Designing a small binder for riboflavin kinase

This site on riboflavin kinase from the Patescibacteria group mixes greasy side chains with charges and loop backbone. A binder must cover the oily parts while compensating any polar group it cuts off from water. Ours is a 64-residue helical minibinder. All structures and binding outcomes here come from computer prediction, with nothing measured at the bench.

The target sequence is: MQSLPLVLKVKAIKGKGRGKGLGIPTLNFAIPQELSITHGVYAGRLLIADRFYPAAIHFGPRPVFSEADISLEAYILNYFDENIKECKLEFVKFVREIRNFRNPQDMVQQIELDVKEIKKILKVKSSL

The starting binder, our first baseline, is: MSSEEEEEEEEEDIIAFITLLFMTLNQFDFNPEQIIEVLDILLKKVKSPRLRRFLEKRKEAVKQ

Modelled complex:
């Protein structure tokens, strides 16, 4: 089991629902063979061309799809409008296990908590 | 702290929230009414005309 913080080189792969032109990037990566951490949601960063971008990282099964459908996805938490092939992905801290939601309200509440926690981990101050 | 700095940080928080929420929505089989409920919650939080236009377009696409 690898310890955090952990930095890996990762390769971008095709994913669904990528929203170019709206400034809301989502990135999918091939899972490095050496990656050995707990499945979950992580606070992290991407290093692209010597710049760090704060991100939420999903590593593990997608709840709606097959249990064997393991993904590695990063969600940049600020404005980002670039197409990338490779970057370094930094896992800073485990946030929570991957979770199923019965209704959208519970999901919205959890995501609101996730964003606050991740920004706290990655920044000293929140915008509260 | 200036008003411009507060407004910029608030918009970044909203973008982060929308980004993570849309990613998470794609991982679940919510029905159109549930998705519209989420979009309406977002529309109550968002002030930027650009982001509101984006959300309204998404809401109309779901209603088809």
């Amino acid at each position: 089991m690898q310890s955090l913080p952990l930095v890996l080189k990762v390769k971008a792969i095709k994913g669904k629902g990528r929203g170019k032109g709206l400034g809301i990037p989502t990135l999918n990566f091939a899972i490095p063979q050496e990656l050995s951490i707990t499945h979950g949601v992580y606070a992290g960063r991407l290093l692209i061309a010597d710049r760090f971008y704060p991100a939420a990282i999903h590593f593990g099964p997608r709840p709606v799809f097959s249990e064997a459908d393991i993904s590695l996805e990063a969600y940049i938490l600020n404005y980002f409008d670039e197409n990338i092939k490779e970057c370094k992905l930094e896992f800073v801290k485990f946030v929570r296990e991957i979770r199923n939601f019965r209704n959208p309200q519970d999901m919205v509440q959890q995501i609101e908590l996730d964003v606050k926690e991740i920004k706290k981990i990655l920044k000293v101050k929140s915008s509260l | 702290m200036s008003s411009e700095e507060e407004e910029e940080e608030e918009e970044e928080d909203i973008i982060a929230f929308i980004t993570l929420l849309f990613m998470t929505l794609n991982q679940f089989d919510f029905n159109p009414e549930q998705i519209i409920e989420v979009l309406d919650i977002l529309l109550k939080k968002v002030k930027s005309p650009r982001l509101r236009r984006f959300l309204e377009k998404r809401k109309e696409a779901v209603k088809q």

Each candidate is made from the baseline and replaces it only if predicted to bind better.

1. The binder's Glu9, in its first helix, grazes the target's Lys123 and Lys125 to Ser127. Would ordering the mutation of glutamate 9 to aspartate give a better binder? No, the prediction is an equivalent one. The shorter acid makes no lasting contact, suggesting that the original touch matters little.

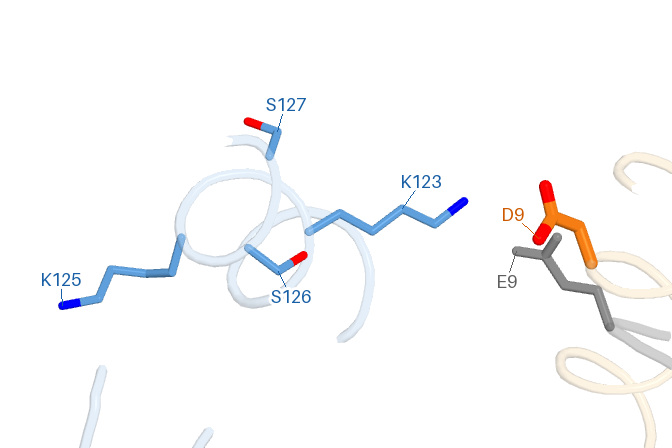
Glutamate 9 to aspartate near target Lys123 and Lys125 to Ser127, with the old side chain gray, the new one orange and target residues blue. Throughout, dashed lines are the polar contacts of just the one model drawn; the description keeps to bonds found in a majority of the models.

2. The binder's loop residue Asp29 brushes the target's Val64. Does changing aspartate 29 to glutamate affect binding? It doesn't appear to in the model. Glu29 meets Val64 and forms a salt bridge with target Arg18, but water may compete too well for that pairing to pay.

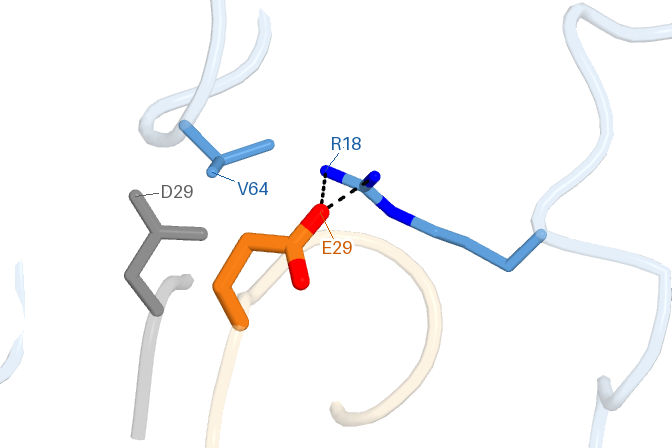
Aspartate 29 to glutamate, with target Arg18 and Val64.

3. This candidate changes glutamate 12 to arginine, aspartate 13 to tyrosine, leucine 20 to methionine and valine 38 to leucine. Glu12 skims the target's Lys119, while Asp13 pairs with it and bonds to Ser127. Leu20 lies against target Ala56, Tyr75, Ile111 and Val115, and Val38 against Pro104 and Val108. Were it built, would it beat the baseline? Probably not; they are predicted to be even. Met20 touches more of the target, but Tyr13 gives up the salt bridge and Leu38 loses Val108, so gains and losses may cancel.

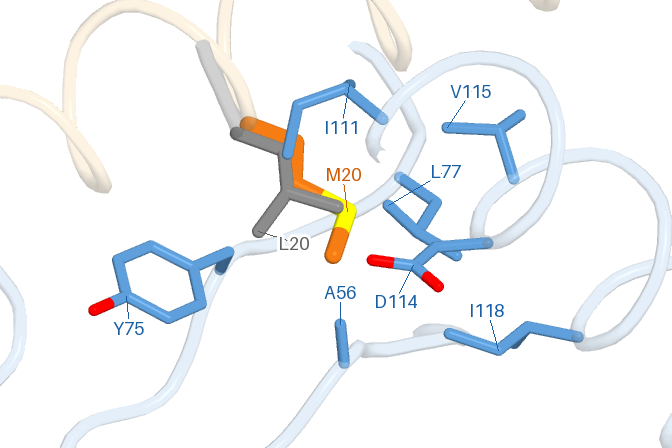
Leucine 20 to methionine, with target Ala56, Tyr75, Leu77, Ile111, Asp114, Val115 and Ile118.

4. The binder's Gln27, ending the first helix, rests on the target's Pro63. Does changing glutamine 27 to histidine disrupt association? No, the model has association promoted, and this becomes the baseline. His27 meets target His58 and Arg62, hydrogen-bonds to Glu73 and Tyr75, and bonds backbone to backbone with Val64. A ring that both packs and hydrogen-bonds plausibly suits this partly polar patch.

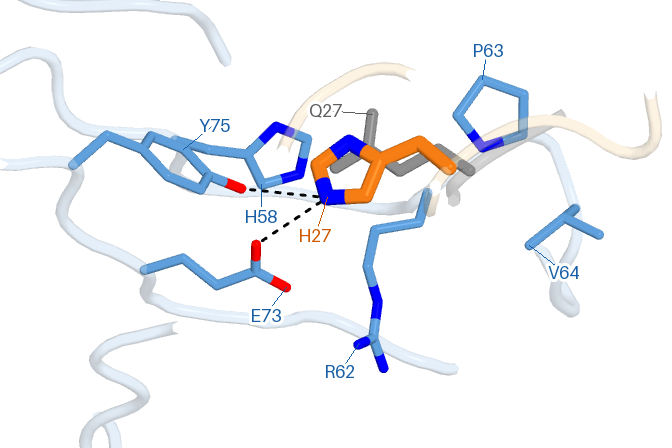
Glutamine 27 to histidine, with target His58, Arg62, Pro63, Val64, Glu73 and Tyr75.

5. The binder's Ala16, in the first helix, touches the target's Leu77. Would alanine 16 to serine be a step backward? No, computationally it is more like standing still. Ser16 keeps that contact and hydrogen-bonds to target Lys119 and the Leu77 backbone, perhaps only repaying the cost of taking its hydroxyl out of water.

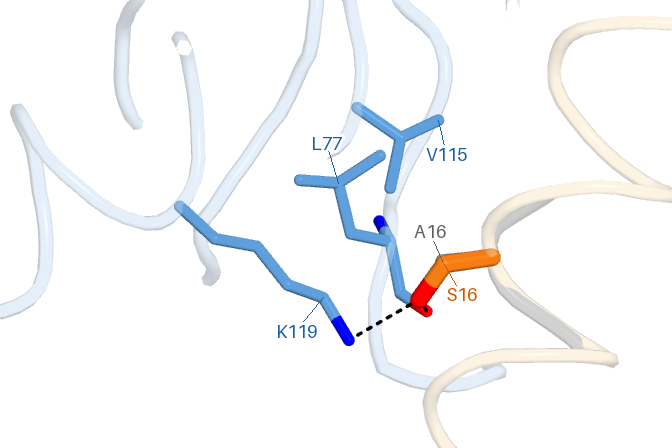
Alanine 16 to serine, with target Leu77, Val115 and Lys119.

6. Next come glutamate 12 to aspartate, leucine 25 to valine, glutamate 37 to leucine and isoleucine 41 to leucine. The original residues respectively graze the target's Lys119 and contact Met107, Pro104 and Val108. Does this candidate bind less or more avidly than the baseline? Less avidly, the model predicts. Val25 still reaches Met107 and both new leucines add target Gln105, while binder Phe28 loses a backbone bond to target Arg18. These contacts do not single out a cause.

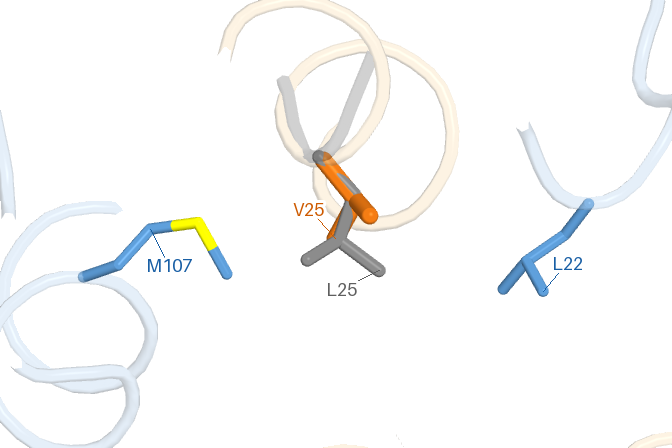
Leucine 25 to valine, with target Leu22 and Met107.

7. Now take isoleucine 15 to glutamate, phenylalanine 17 to leucine, threonine 24 to glutamate and valine 38 to alanine. Ile15 brushes the target's Leu77, Phe17 covers Val108, Ile111 and Glu112, Thr24 meets Met107 and Ile111, and Val38 meets Pro104 and Val108. Would ordering this set give a better binder? Yes, by prediction, and all four enter the baseline. Glu15 hydrogen-bonds to target Asn78, Leu17 trades Val108 for Val115, and Ala38 largely withdraws. Glu24 forms a salt bridge with target Arg96, despite the like charge of Asp114 nearby. The new polar pairings may help, but no mutation can claim the credit alone.

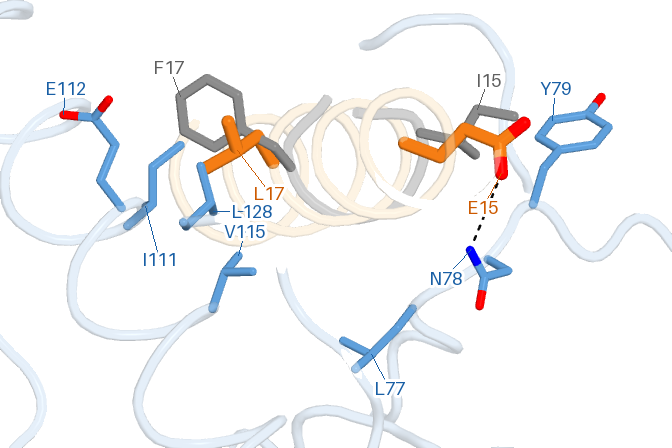
Phenylalanine 17 to leucine and isoleucine 15 to glutamate, with target Leu77, Asn78, Tyr79, Ile111, Glu112, Val115 and Leu128.

8. Consider methionine 1 to tyrosine, histidine 27 to isoleucine, phenylalanine 28 to glutamine and isoleucine 41 to tyrosine. Met1 is free of the target, His27 bonds to its Glu73 and Val64, Phe28 lies against Pro63, Asn100, Phe101 and Met107, and Ile41 touches Gln105 and Val108. Do these mutations affect binding? They seem to: predicted binding weakens. The binder shifts position, and Gln28 bonds to the target's backbone while Tyr41 keeps the old partners. Ile27 loses both of the histidine's bonds, a plausible but unisolated cause.

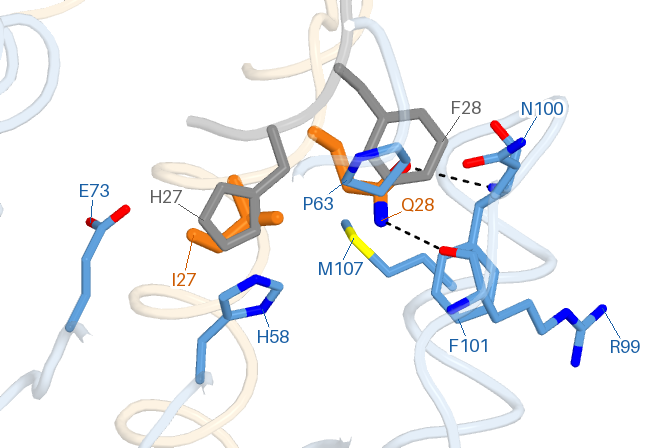
Phenylalanine 28 to glutamine and histidine 27 to isoleucine, with target His58, Pro63, Glu73, Arg99, Asn100, Phe101 and Met107.

9. The binder's Phe28, in the loop after the first helix, still contacts the target's Pro63, Asn100, Phe101 and Met107. Would phenylalanine 28 to glutamine, built alone, beat the baseline? Most likely, yes, says the model, and it is carried forward. Gln28 stays against Phe101 and hydrogen-bonds to the backbone of target Arg99 and Phe101, which a phenyl ring cannot do. The previous setback therefore probably involves the accompanying mutations.

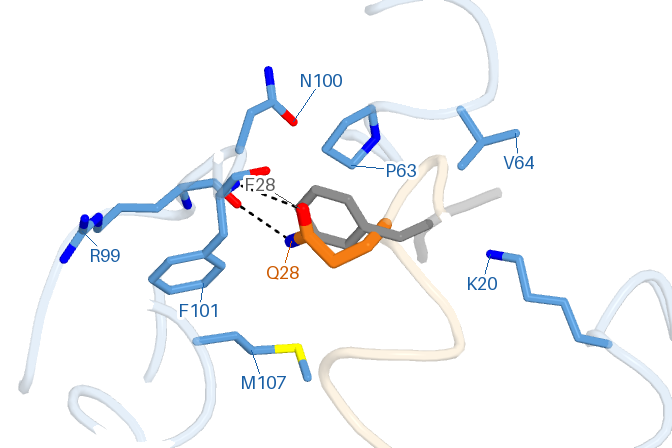
Phenylalanine 28 to glutamine, with target Lys20, Pro63, Val64, Arg99, Asn100, Phe101 and Met107.

10. The binder's Glu9 now leans on the target's Lys125. Does glutamate 9 to leucine disrupt association? No, predicted association is unaffected, and the baseline stays. Leu9 finds no regular partner, again suggesting that this position contributes little.

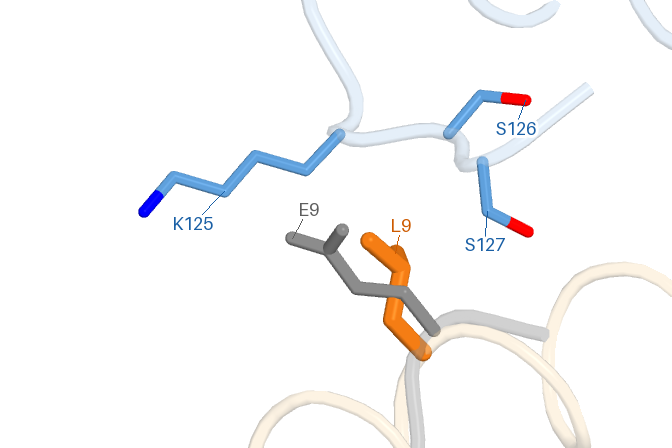
Glutamate 9 to leucine, with target Lys125, Ser126 and Ser127.

11. The binder's Ile41, in the second helix, contacts the target's Pro104, Gln105 and Val108. Would isoleucine 41 to leucine alone be a step backward? No, the modelled binder holds its ground. Leu41 keeps the same partners, so either branching pattern seems to fit, making this mutation a less likely culprit in candidate 6.

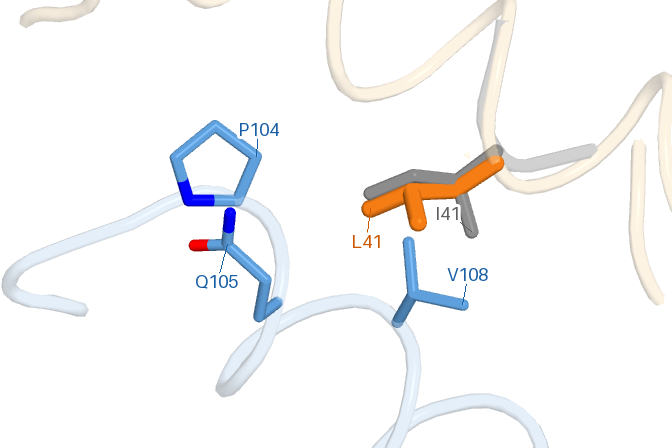
Isoleucine 41 to leucine, with target Pro104, Gln105 and Val108.

12. Here the mutations are aspartate 13 to glutamine, glutamate 15 to serine, alanine 16 to tryptophan and methionine 23 to arginine. Asp13 holds the target's Lys119 and Ser126 to Leu128, Glu15 bonds to Asn78, Ala16 touches Leu77 and Val115, and Met23 lies against Val41, His58 and Tyr75. Is the expected binding less or more avid? Less avid. Gln13 keeps only a hydrogen bond to Lys119, and Ser15 loses Asn78. Trp16 touches more of the target, but binder Thr19 loses its hold on Leu77. Arg23 pairs with target Asp114 yet approaches the positive Arg96. Lost bonds, crowding and repulsion could each contribute.

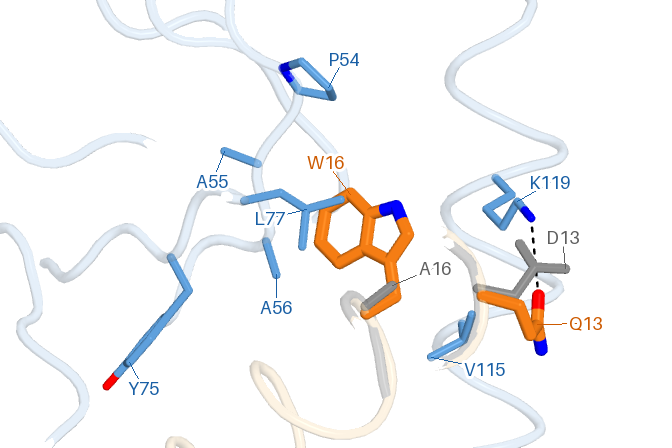
Alanine 16 to tryptophan and aspartate 13 to glutamine, with target Pro54, Ala55, Ala56, Tyr75, Leu77, Val115 and Lys119.

13. The binder's Ser48 sits in a loop clear of the target. Would ordering serine 48 to asparagine buy a better binder? No, an equivalent one is predicted. Asn48 also stays clear, which probably explains the indifference.

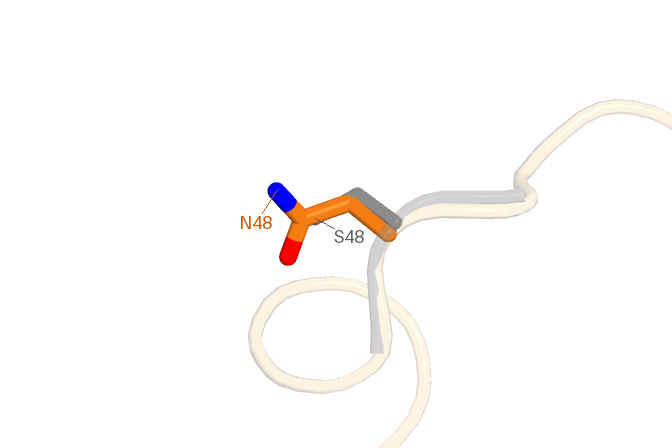
Serine 48 to asparagine, with no target residue near enough to draw.

14. The binder's Phe22, in the first helix, rests against the target's Leu22 and Ile24. Does phenylalanine 22 to valine affect binding? The computation suggests not. Val22 retains both partners and binder Leu39 joins in against Leu22, so this greasy spot apparently needs no aromatic ring.

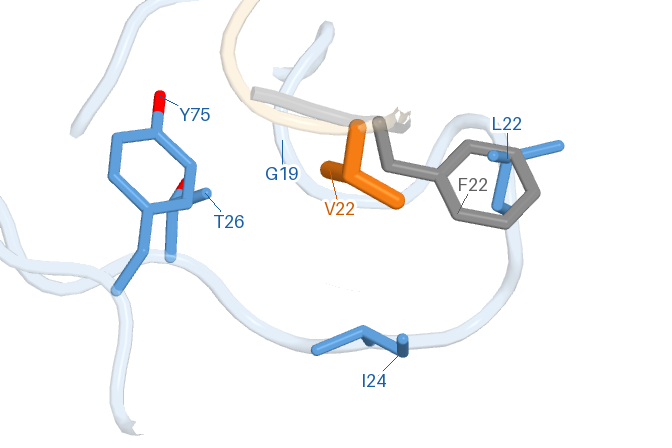
Phenylalanine 22 to valine, with target Gly19, Leu22, Ile24, Thr26 and Tyr75.

15. The binder's Leu17 meets Ile111, Glu112 and Val115 on a target helix. Would leucine 17 to valine beat the baseline? Probably not; the model puts them level. Val17 loses Ile111, but binder Glu24 picks it up, so small adjustments may compensate.

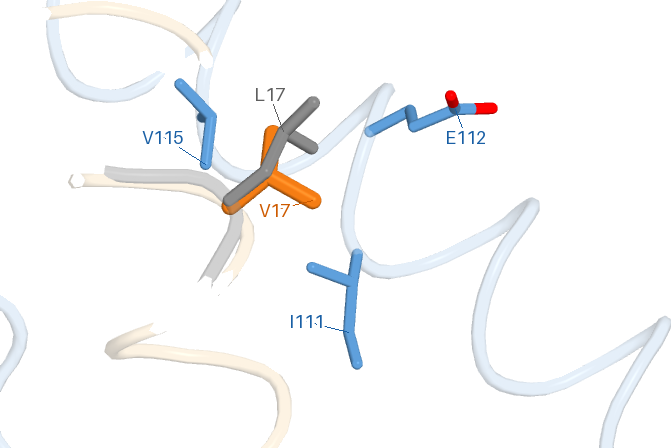
Leucine 17 to valine, with target Ile111, Glu112 and Val115.

16. The binder's Glu15 hydrogen-bonds to the target's Asn78. Does glutamate 15 to serine alone disrupt association? No, it is modelled as unchanged. Ser15 only grazes target Leu77, and binder Glu12 and Thr19 also lose bonds to that loop. These bonds seem dispensable, which points to the other mutations in candidates 7 and 12.

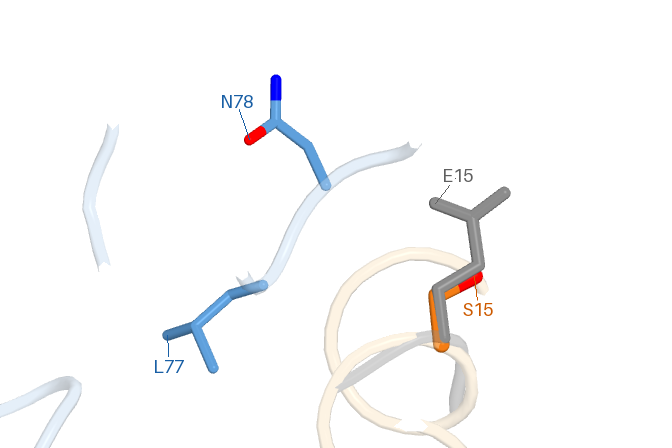
Glutamate 15 to serine, with target Leu77 and Asn78.

The best design is candidate 9, with a confidently modelled interface and far better predicted binding than the start. It carries Glu15, Leu17, Glu24, His27, Gln28 and Ala38.

Its sequence is: MSSEEEEEEEEEDIEALITLLFMELNHQDFNPEQIIEALDILLKKVKSPRLRRFLEKRKEAVKQ

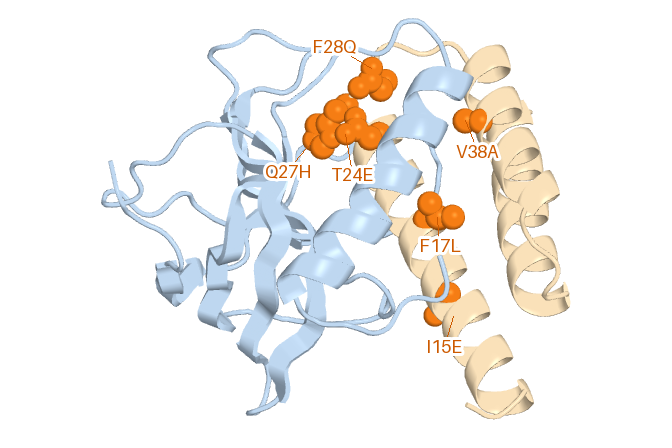
The final complex, with the target pale blue, the binder pale orange and side chains that differ from the start as orange spheres.

The predictions favor a greasy core with well-placed polar partners. Binder positions 17, 20, 21, 25, 30 and 41 supply hydrophobic cover for the target helix running from Pro104 to Val115, while Met23 lies against the target's strands. Modest changes in shape are tolerated at binder positions 17, 22 and 41.

The clearest predicted gains come from binder His27, bonding to target Glu73, and Gln28, bonding to the backbone of target Arg99 and Phe101. Binder acids at 13 and 24, facing target Lys119 and Arg96, look worth keeping, though neither is tested alone. The predictions caution against a purely greasy residue at 27, great bulk at 16 and a positive charge at 23, each seen only among other mutations. They offer little reward for the changes tried at 9, 29 and 48, or for adding contacts for their own sake.